Our target was a putative pre-16S rRNA nuclease, with this sequence: MNQPAAPAPPGRTTEDQQDFRDITEGRLIGIDAGTKTLGLALSDVRRTIASPLETIRRTKFTADATRLLSLVAEHNVTGLVLGLPRNLDGTEGPRAQATRALARNLNKLSPLPILLWDERLTTAEAQRMLIDADQTRKRRAEVIDKLAATIILQSALDRLNKPA

And we began with this 89-residue minibinder: MSLYEKLKKETAKKVLKMVDEKKSIEEFIEKQRKLIEEIKKYYEEGKLTKKEARDLLKFYYAVAASFMNSEAAEKLKEVAREVLEELER

Computed backbone of the complex, before any changes:
């Protein structure tokens, strides 16, 4: 007789880095969610330094999430940092709404806590500088997505490692 | 403008220039290693604070690693981690 495994508890999404720190420790994946790609970065266990990991080319949520969760398992990841692309005035547009929808959908599939991280100024500047350097290179666009994810994750790691 | 601010603004430009030079992966890693050691030297000379040196080193690594394969990025990360640990002392 095969009993189904107990369903995993739903994940949580927070914007409060202290709540996130209190829930989880260990490796994190940072995510830069674009319309066509998910840029991924990975932290070390002590949350000191972020590294580029992978760019997922988006097709549909189920396929995208399956790849993401396989990387979570492979690297023993204990939480996600998802960049929240607010407008410069602090309001949220369609990109931010789509990001929040992604977080809600991931919470239905996984117990991983998610930290939403405001990326308004530093990530956009770095991306613009790199995009301006190469108008003809699709591979460099994928690198730019990984760089954005790495900067998002590193910014969060730096804050998570400061005393409350 | 502080030395830290100047170096941060120059980071992406330096890395992109090195990528465009079409050097071997080993030459690219060696150039990034030298930049990491330069940051350490500025800190040892008192020209950067500990926080500035650590922050700049992480930023340099993030930019450089984005143009490497994962094996090369891991090797450079070990160099960066060693310097970060030395800066804690």
């Amino acid at each position: 007789m095969n009993q189904p495994a107990a369903p995993a508890p739903p994940g949580r999404t927070t914007e409060d880095q202290q709540d996130f720190r209190d829930i989880t420790e260990g490796r994190l994946i940072g995510i830069d969610a674009g319309t066509k790609t998910l840029g991924l970065a990975l932290s070390d266990v002590r949350r000191t330094i972020a590294s580029p990991l992978e760019t997922i080319r988006r097709t549909k949520f189920t396929a995208d999430a399956t790849r993401l969760l396989s990387l979570v398992a492979e690297h023993n990841v204990t939480g996600l940092v998802l960049g929240l692309p607010r407008n410069l005035d602090g309001t949220e547009g369609p990109r931010a709404q789509a990001t929040r929808a992604l977080a809600r959908n991931l919470n239905k599939l996984s117990p991983l806590p998610i930290l939403l991280w405001d990326e308004r100024l530093t990530t956009a500047e770095a991306q613009r500088m790199l995009i301006d350097a190469d108008q003809t290179r699709k591979r460099r666009a994928e690198v730019i997505d990984k760089l954005a994810a790495t900067i998002i994750l590193q910014s969060a790691l730096d804050r998570l490692n400061k005393p409350a | 403008m502080s030395l830290y601010e100047k170096l941060k603004k120059e980071t992406a430009k330096k890395v992109l220039k090195m990528v465009d030079e079409k050097k071997s992966i080993e030459e690219f890693i060696e150039k990034q290693r030298k930049l990491i050691e330069e940051i350490k030297k500025y800190y040892e000379e008192g020209k950067l604070t500990k926080k500035e040196a650590r922050d700049l080193l992480k930023f340099y690594y993030a930019v450089a690693a984005s143009f490497m394969n994962s094996e090369a990025a891991e090797k450079l990360k070990e160099v960066a981690r060693e310097v970060l640990e030395e800066l804690e002392r």

The site on the target was largely helical. It took in M129, L130 and A133, a stretch from V143 to D158, and a loop and strand running from D44 to P52. The binder faced it with helices 1, 3 and 4. Nobody measured binding here: every structure and every outcome you will meet was computed.

In the first round, the mutation was A to G at position 65, in the binder's helix 3. The variant's predicted grip on the target was far looser than before. The alanine had rested against the target's P52, and with glycine the binder could not be placed reliably at all. Glycine gives up a methyl group and makes a helix more flexible, and either may have mattered. The starting design stayed as our baseline, meaning the best design so far.

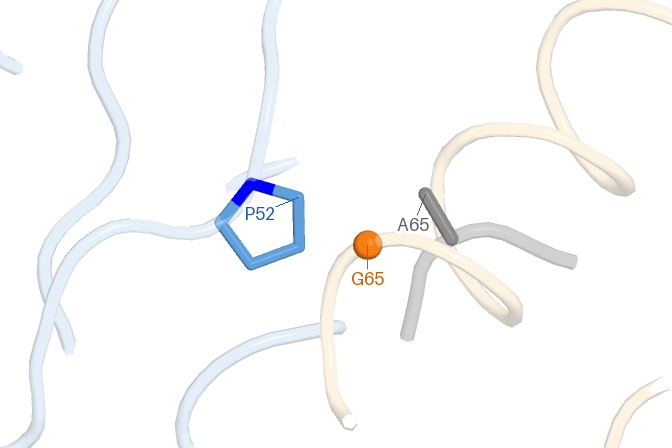
A to G at position 65 beside the target's P52, with the old side chain in gray, the new in orange and target residues in blue. Each close-up shows one of several predicted models, with close polar atoms joined by dashes; only those that persist from model to model count as bonds in the text.

Round two changed L to R at position 84, in helix 4. As a result, predicted affinity fell sharply, and the leucine stayed. It had only grazed the target's T48 and I49, yet the arginine variant had no dependable bound arrangement. So light a contact hardly explains that; perhaps the leucine also supported the binder's own fold.

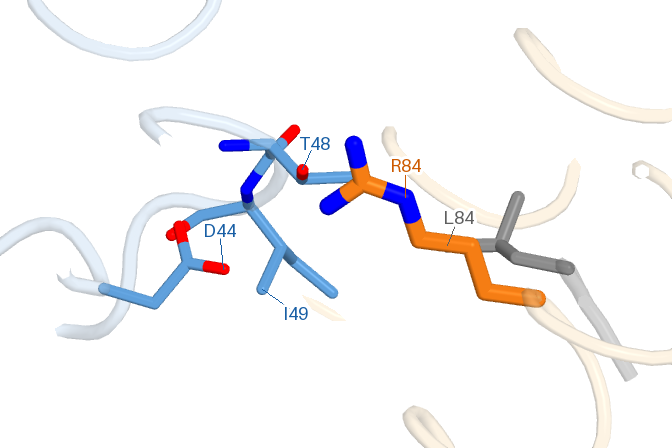
L to R at position 84, with the variant laid onto the earlier design's pose, near the target's D44, T48 and I49.

Round three was A to P at position 12, in helix 1. With proline, the modelled binder appeared to bind more tightly, and this became the baseline. Both residues lay against the target's M129, so the contacts do not tell us why. Proline often bends a helix, and it may have altered how helix 1 met the target.

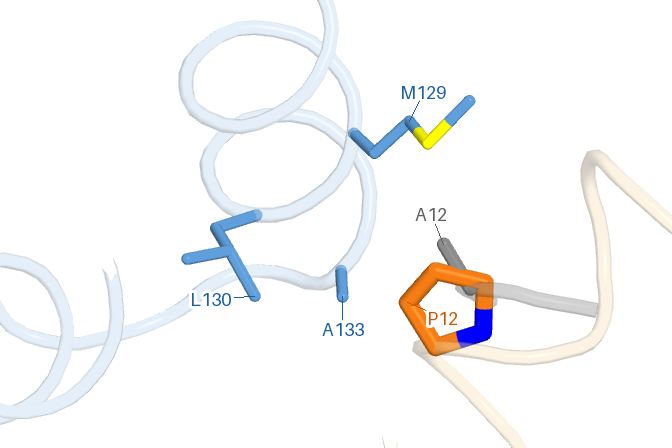
A to P at position 12, with the target's M129, L130 and A133.

Round four took L to I at position 16, a turn further along. The computed result was tighter binding, and isoleucine joined proline in the baseline. In the proline design, the leucine had touched the target's A133 and Q135; isoleucine sat against L130, A133 and D134. Elsewhere, the binder's F59 reached the target's A126, while its K13 left A133 and its K77 came near the target's R27. Plausibly, a side chain branching close to the backbone fitted this patch better.

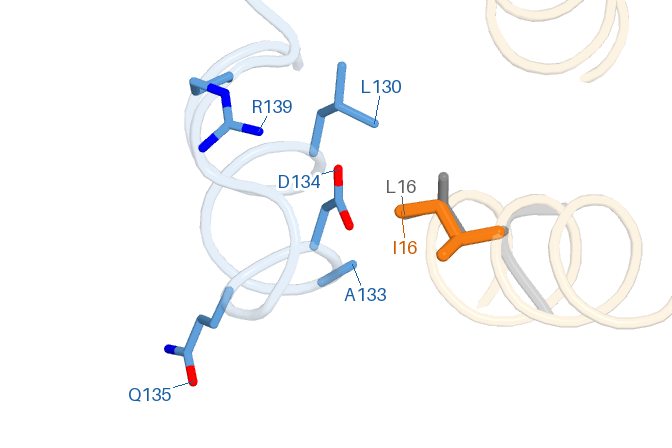
L to I at position 16, among the target's L130, A133, D134, Q135 and R139.

In round five, the mutation was A to L at position 65. This variant's modelled hold on the target was much looser than the baseline's, so it was dropped. Leucine touched the target's S51 as well as P52, but contacts shifted over on helix 1: the binder's P12 came off the target's L130, and its I16 traded A133 and D134 for Q135. A new salt bridge from the binder's K13 to D134 did not compensate. Taken with glycine, this suggests a space just about the size of alanine.

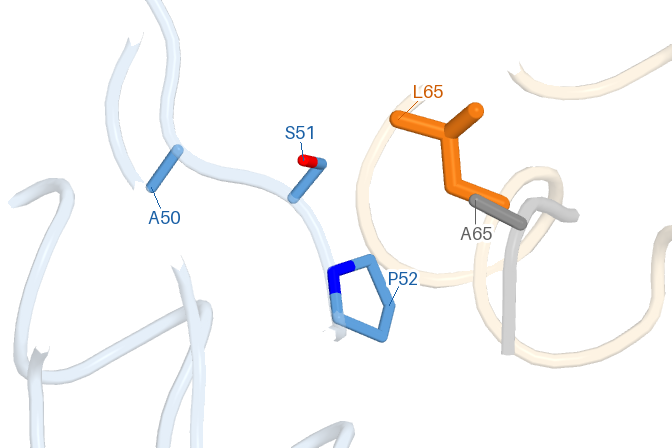
A to L at position 65, beside the target's A50, S51 and P52.

Round six put S to Y at position 66, in helix 3. Expected affinity dropped steeply as a result, and the serine stayed. It had sat at the fringe of the target's P52, V143, K146 and L147, whereas the tyrosine variant gave no trustworthy complex. Probably a large ring had no room among those neighbours.

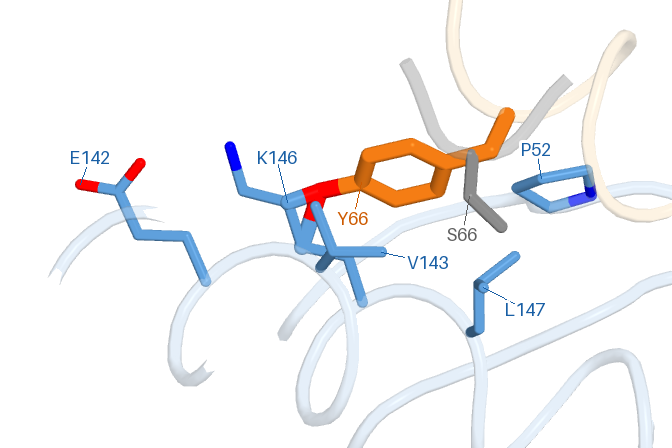
S to Y at position 66, with the target's P52, E142, V143, K146 and L147.

Round seven moved next door, with F to E at position 67. With glutamate, the binder was predicted to bind less tightly, and the baseline stood. Phenylalanine had leaned on the target's L130, R140 and V143. Glutamate kept V143 and formed a salt bridge with R139, while the bridge from the binder's R81 to the target's D44 disappeared. The new charge pair seems to have been a poor exchange for the ring's nonpolar packing.

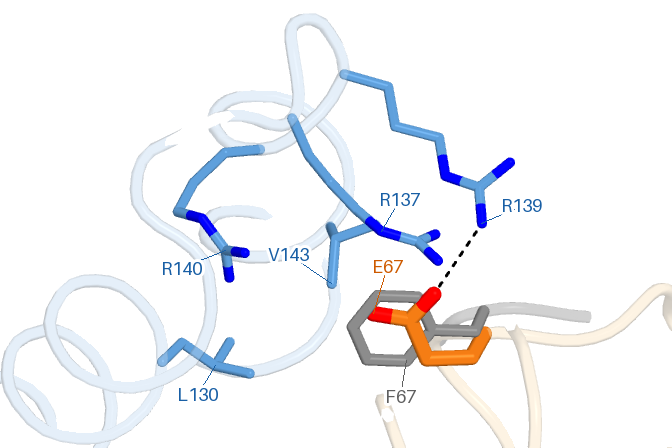
F to E at position 67, with the target's L130, R137, R139, R140 and V143.

Round eight was K to A at position 58, also in helix 3. The computation gave much weaker binding, so we kept the lysine. It had lain along the target's Q154 and paired with the negative charge of D158. Alanine still touched Q154 but could make no salt bridge. The binder's R54 picked up D158 instead, which suggests that a positive charge from elsewhere was no substitute for one at position 58.

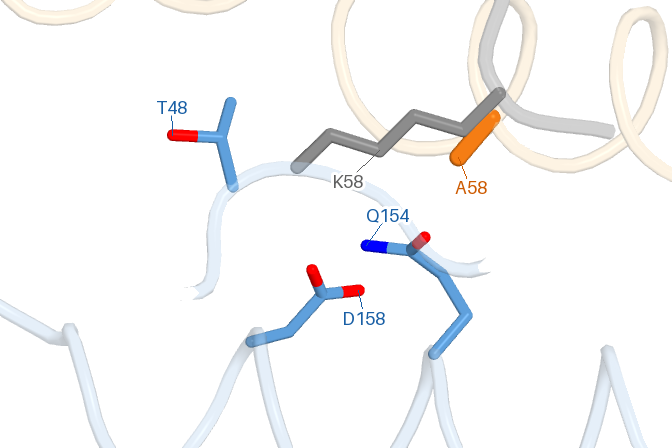
K to A at position 58, with the target's T48, Q154 and D158.

Round nine changed V to Y at position 63, in the same helix. The variant's computed grip was far looser than before, and it was set aside. Valine had nestled against the target's L147. Tyrosine kept that contact and extended to M129 and A133, but the binder's P12 lost the target's L130, and its I16 lost D134. The ring may have intruded on the surface that helix 1 was using.

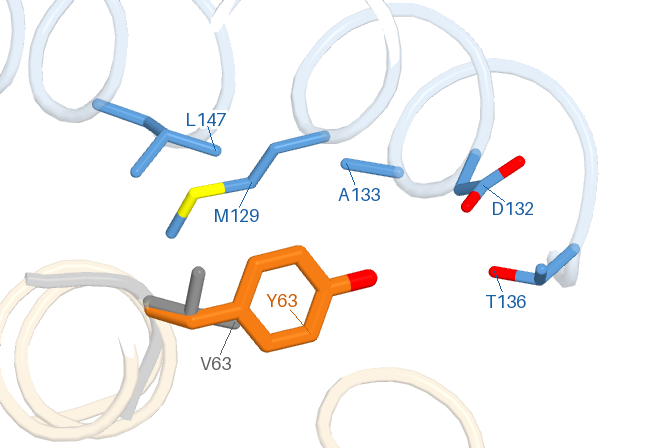
V to Y at position 63, with the target's M129, D132, A133, T136 and L147.

Round ten was K to Q at position 77, in helix 4. Predicted affinity held about level, and the baseline kept its lysine. Both residues touched the target's I49. Glutamine removed a positive charge near the target's R27 and added a hydrogen bond to S51, but the binder's P12 and F59 lost touch with the target's L130 and A126, respectively. Those gains and losses may have cancelled.

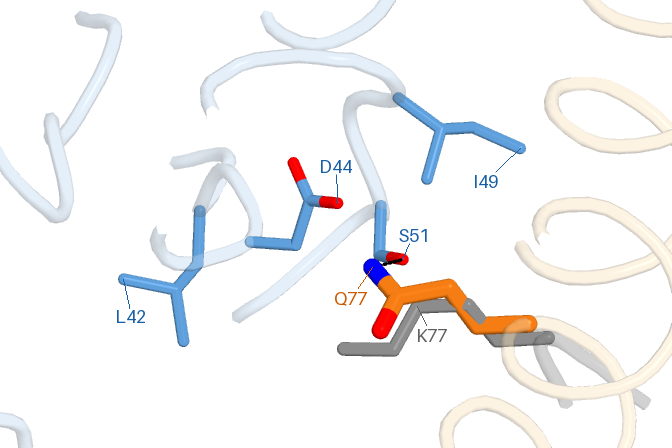
K to Q at position 77, with the target's L42, D44, I49 and S51.

Round eleven brought V to F at position 63. With phenylalanine, the modelled binder appeared to bind far less tightly, and valine remained. The ring reached beyond the target's L147 to M129 and L130, the very residues that the binder's P12 now lost. The binder's I16 also let go of D134, although its E85 gained a salt bridge with the target's R46. Since tyrosine and phenylalanine fared alike, bulk is a likelier cause than tyrosine's hydroxyl.

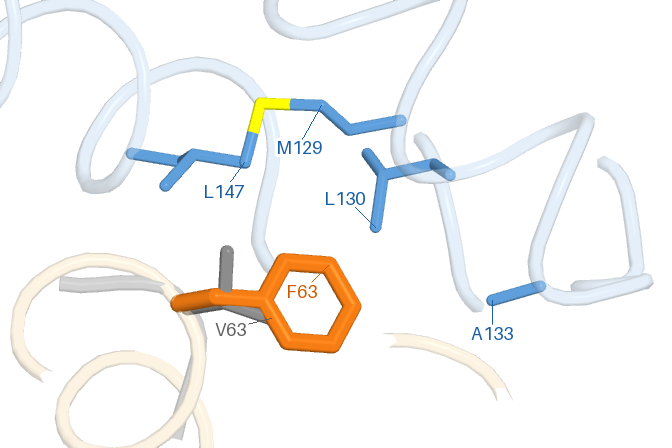
V to F at position 63, with the target's M129, L130, A133 and L147.

In round twelve, the mutation was A to V at position 73, in helix 4. Binding was computed to be tighter, and valine entered the baseline. Alanine had made no lasting contact with the target, whereas valine just brushed its S51 and P52. A little more nonpolar bulk may have filled a gap beside that strand, though the contact was too light to be sure.

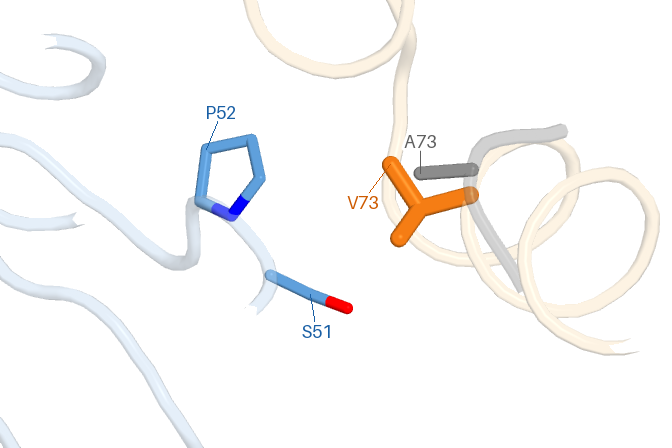
A to V at position 73, beside the target's S51 and P52.

Round thirteen was E to K at position 37, in helix 2. The variant's predicted grip was about as tight as before, and it was not carried forward. Neither residue kept up any contact with the target, though the binder's K77 no longer lay close to the target's R27. Distance from the interface probably explains why reversing a charge mattered so little.

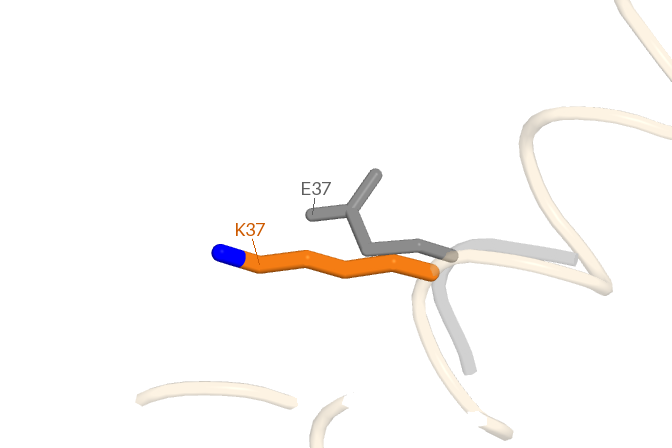
E to K at position 37, with no target residue near enough to be drawn.

Round fourteen changed Y to D at position 61, in helix 3. As a result, modelled affinity decreased greatly, and the tyrosine stayed. It had covered the target's I49 and S51 and made a hydrogen bond to S51. With aspartate, no convincing bound structure emerged. A short, charged side chain presumably could supply neither the ring's surface nor its reach.

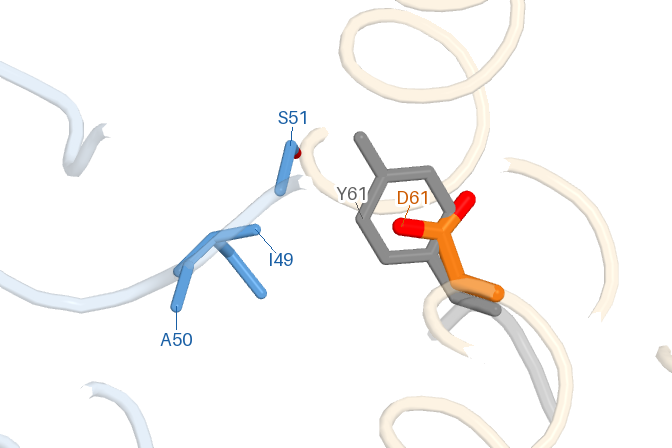
Y to D at position 61, with the target's I49, A50 and S51.

Round fifteen took K to R at position 9, in helix 1. With arginine, the binder was predicted to bind about as tightly, so the baseline did not change. Each residue only skimmed the target's M129, and a new contact between the binder's K13 and the target's A133 brought no evident benefit. That fits an exchange of similar residues at the rim of the site.

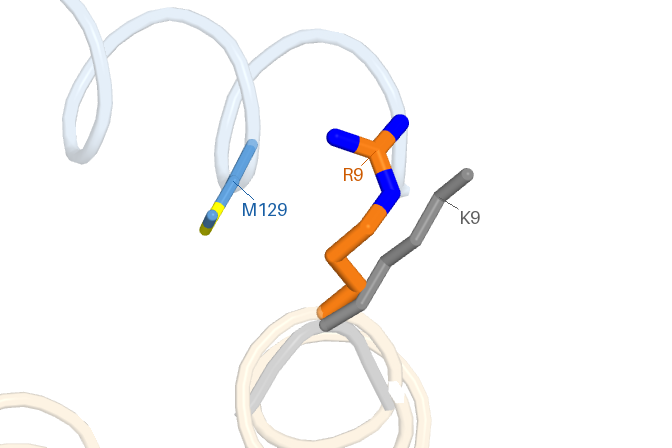
K to R at position 9, near the target's M129.

Round sixteen was I to V at position 16. Computed binding was essentially unaltered, and isoleucine was retained. Valine kept the target's A133 and D134 but fell short of L130. So isoleucine's earlier advantage over leucine probably owed less to touching L130 than to the branched shape it shares with valine.

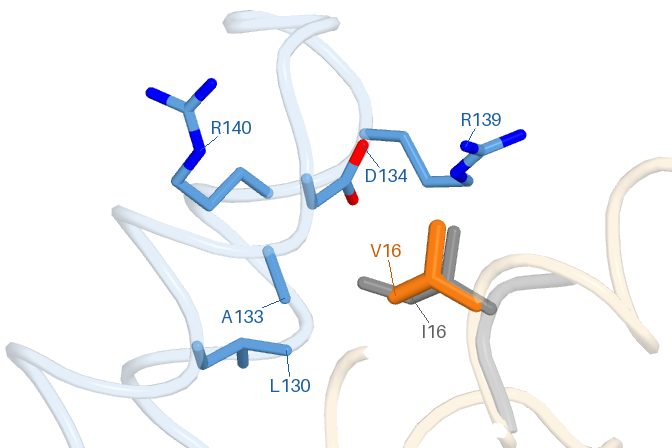
I to V at position 16, with the target's L130, A133, D134, R139 and R140.

The best design overall therefore carried A to P at position 12, L to I at position 16 and A to V at position 73. It was predicted to bind far better than the starting design, and its interface was modelled with confidence.

Here is its sequence: MSLYEKLKKETPKKVIKMVDEKKSIEEFIEKQRKLIEEIKKYYEEGKLTKKEARDLLKFYYAVAASFMNSEAVEKLKEVAREVLEELER

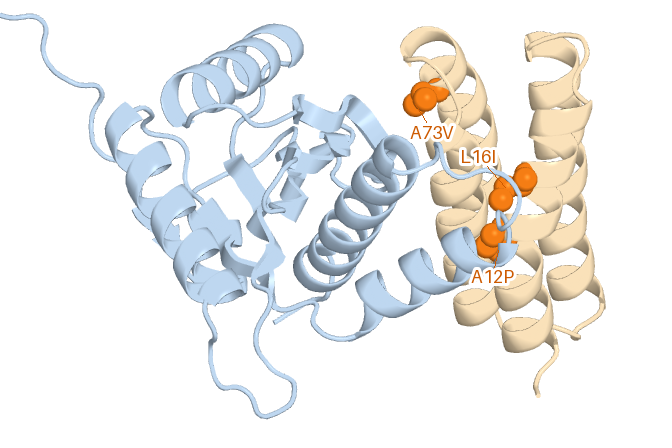
The whole final complex, with the target in pale blue, the binder in pale orange and the side chains that differ from the start as orange spheres.

So what does this target want from a binder? The predictions favored a closely fitted helix 3 at the heart of the interface. That meant a lysine at position 58 to pair with the target's D158, a tyrosine at 61 against its I49 and S51, and a nonpolar ring at 67 against its L130 and V143. Between them, they favored compact residues: valine at 63 on the target's L147, alanine at 65 on its P52, and serine at 66, which in the final model had a backbone hydrogen bond with its K146.

On the flanks, the predictions favored proline at 12 and isoleucine or valine at 16, facing the target's stretch from M129 to D134, along with valine at 73 and leucine at 84, facing its stretch from I49 to P52. They argued against large side chains at 63, 65 and 66, glycine at 65, removing the lysine at 58, acidic residues at 61 and 67, and arginine at 84. In these models, an added contact was of little use when it came at the expense of the packing around it.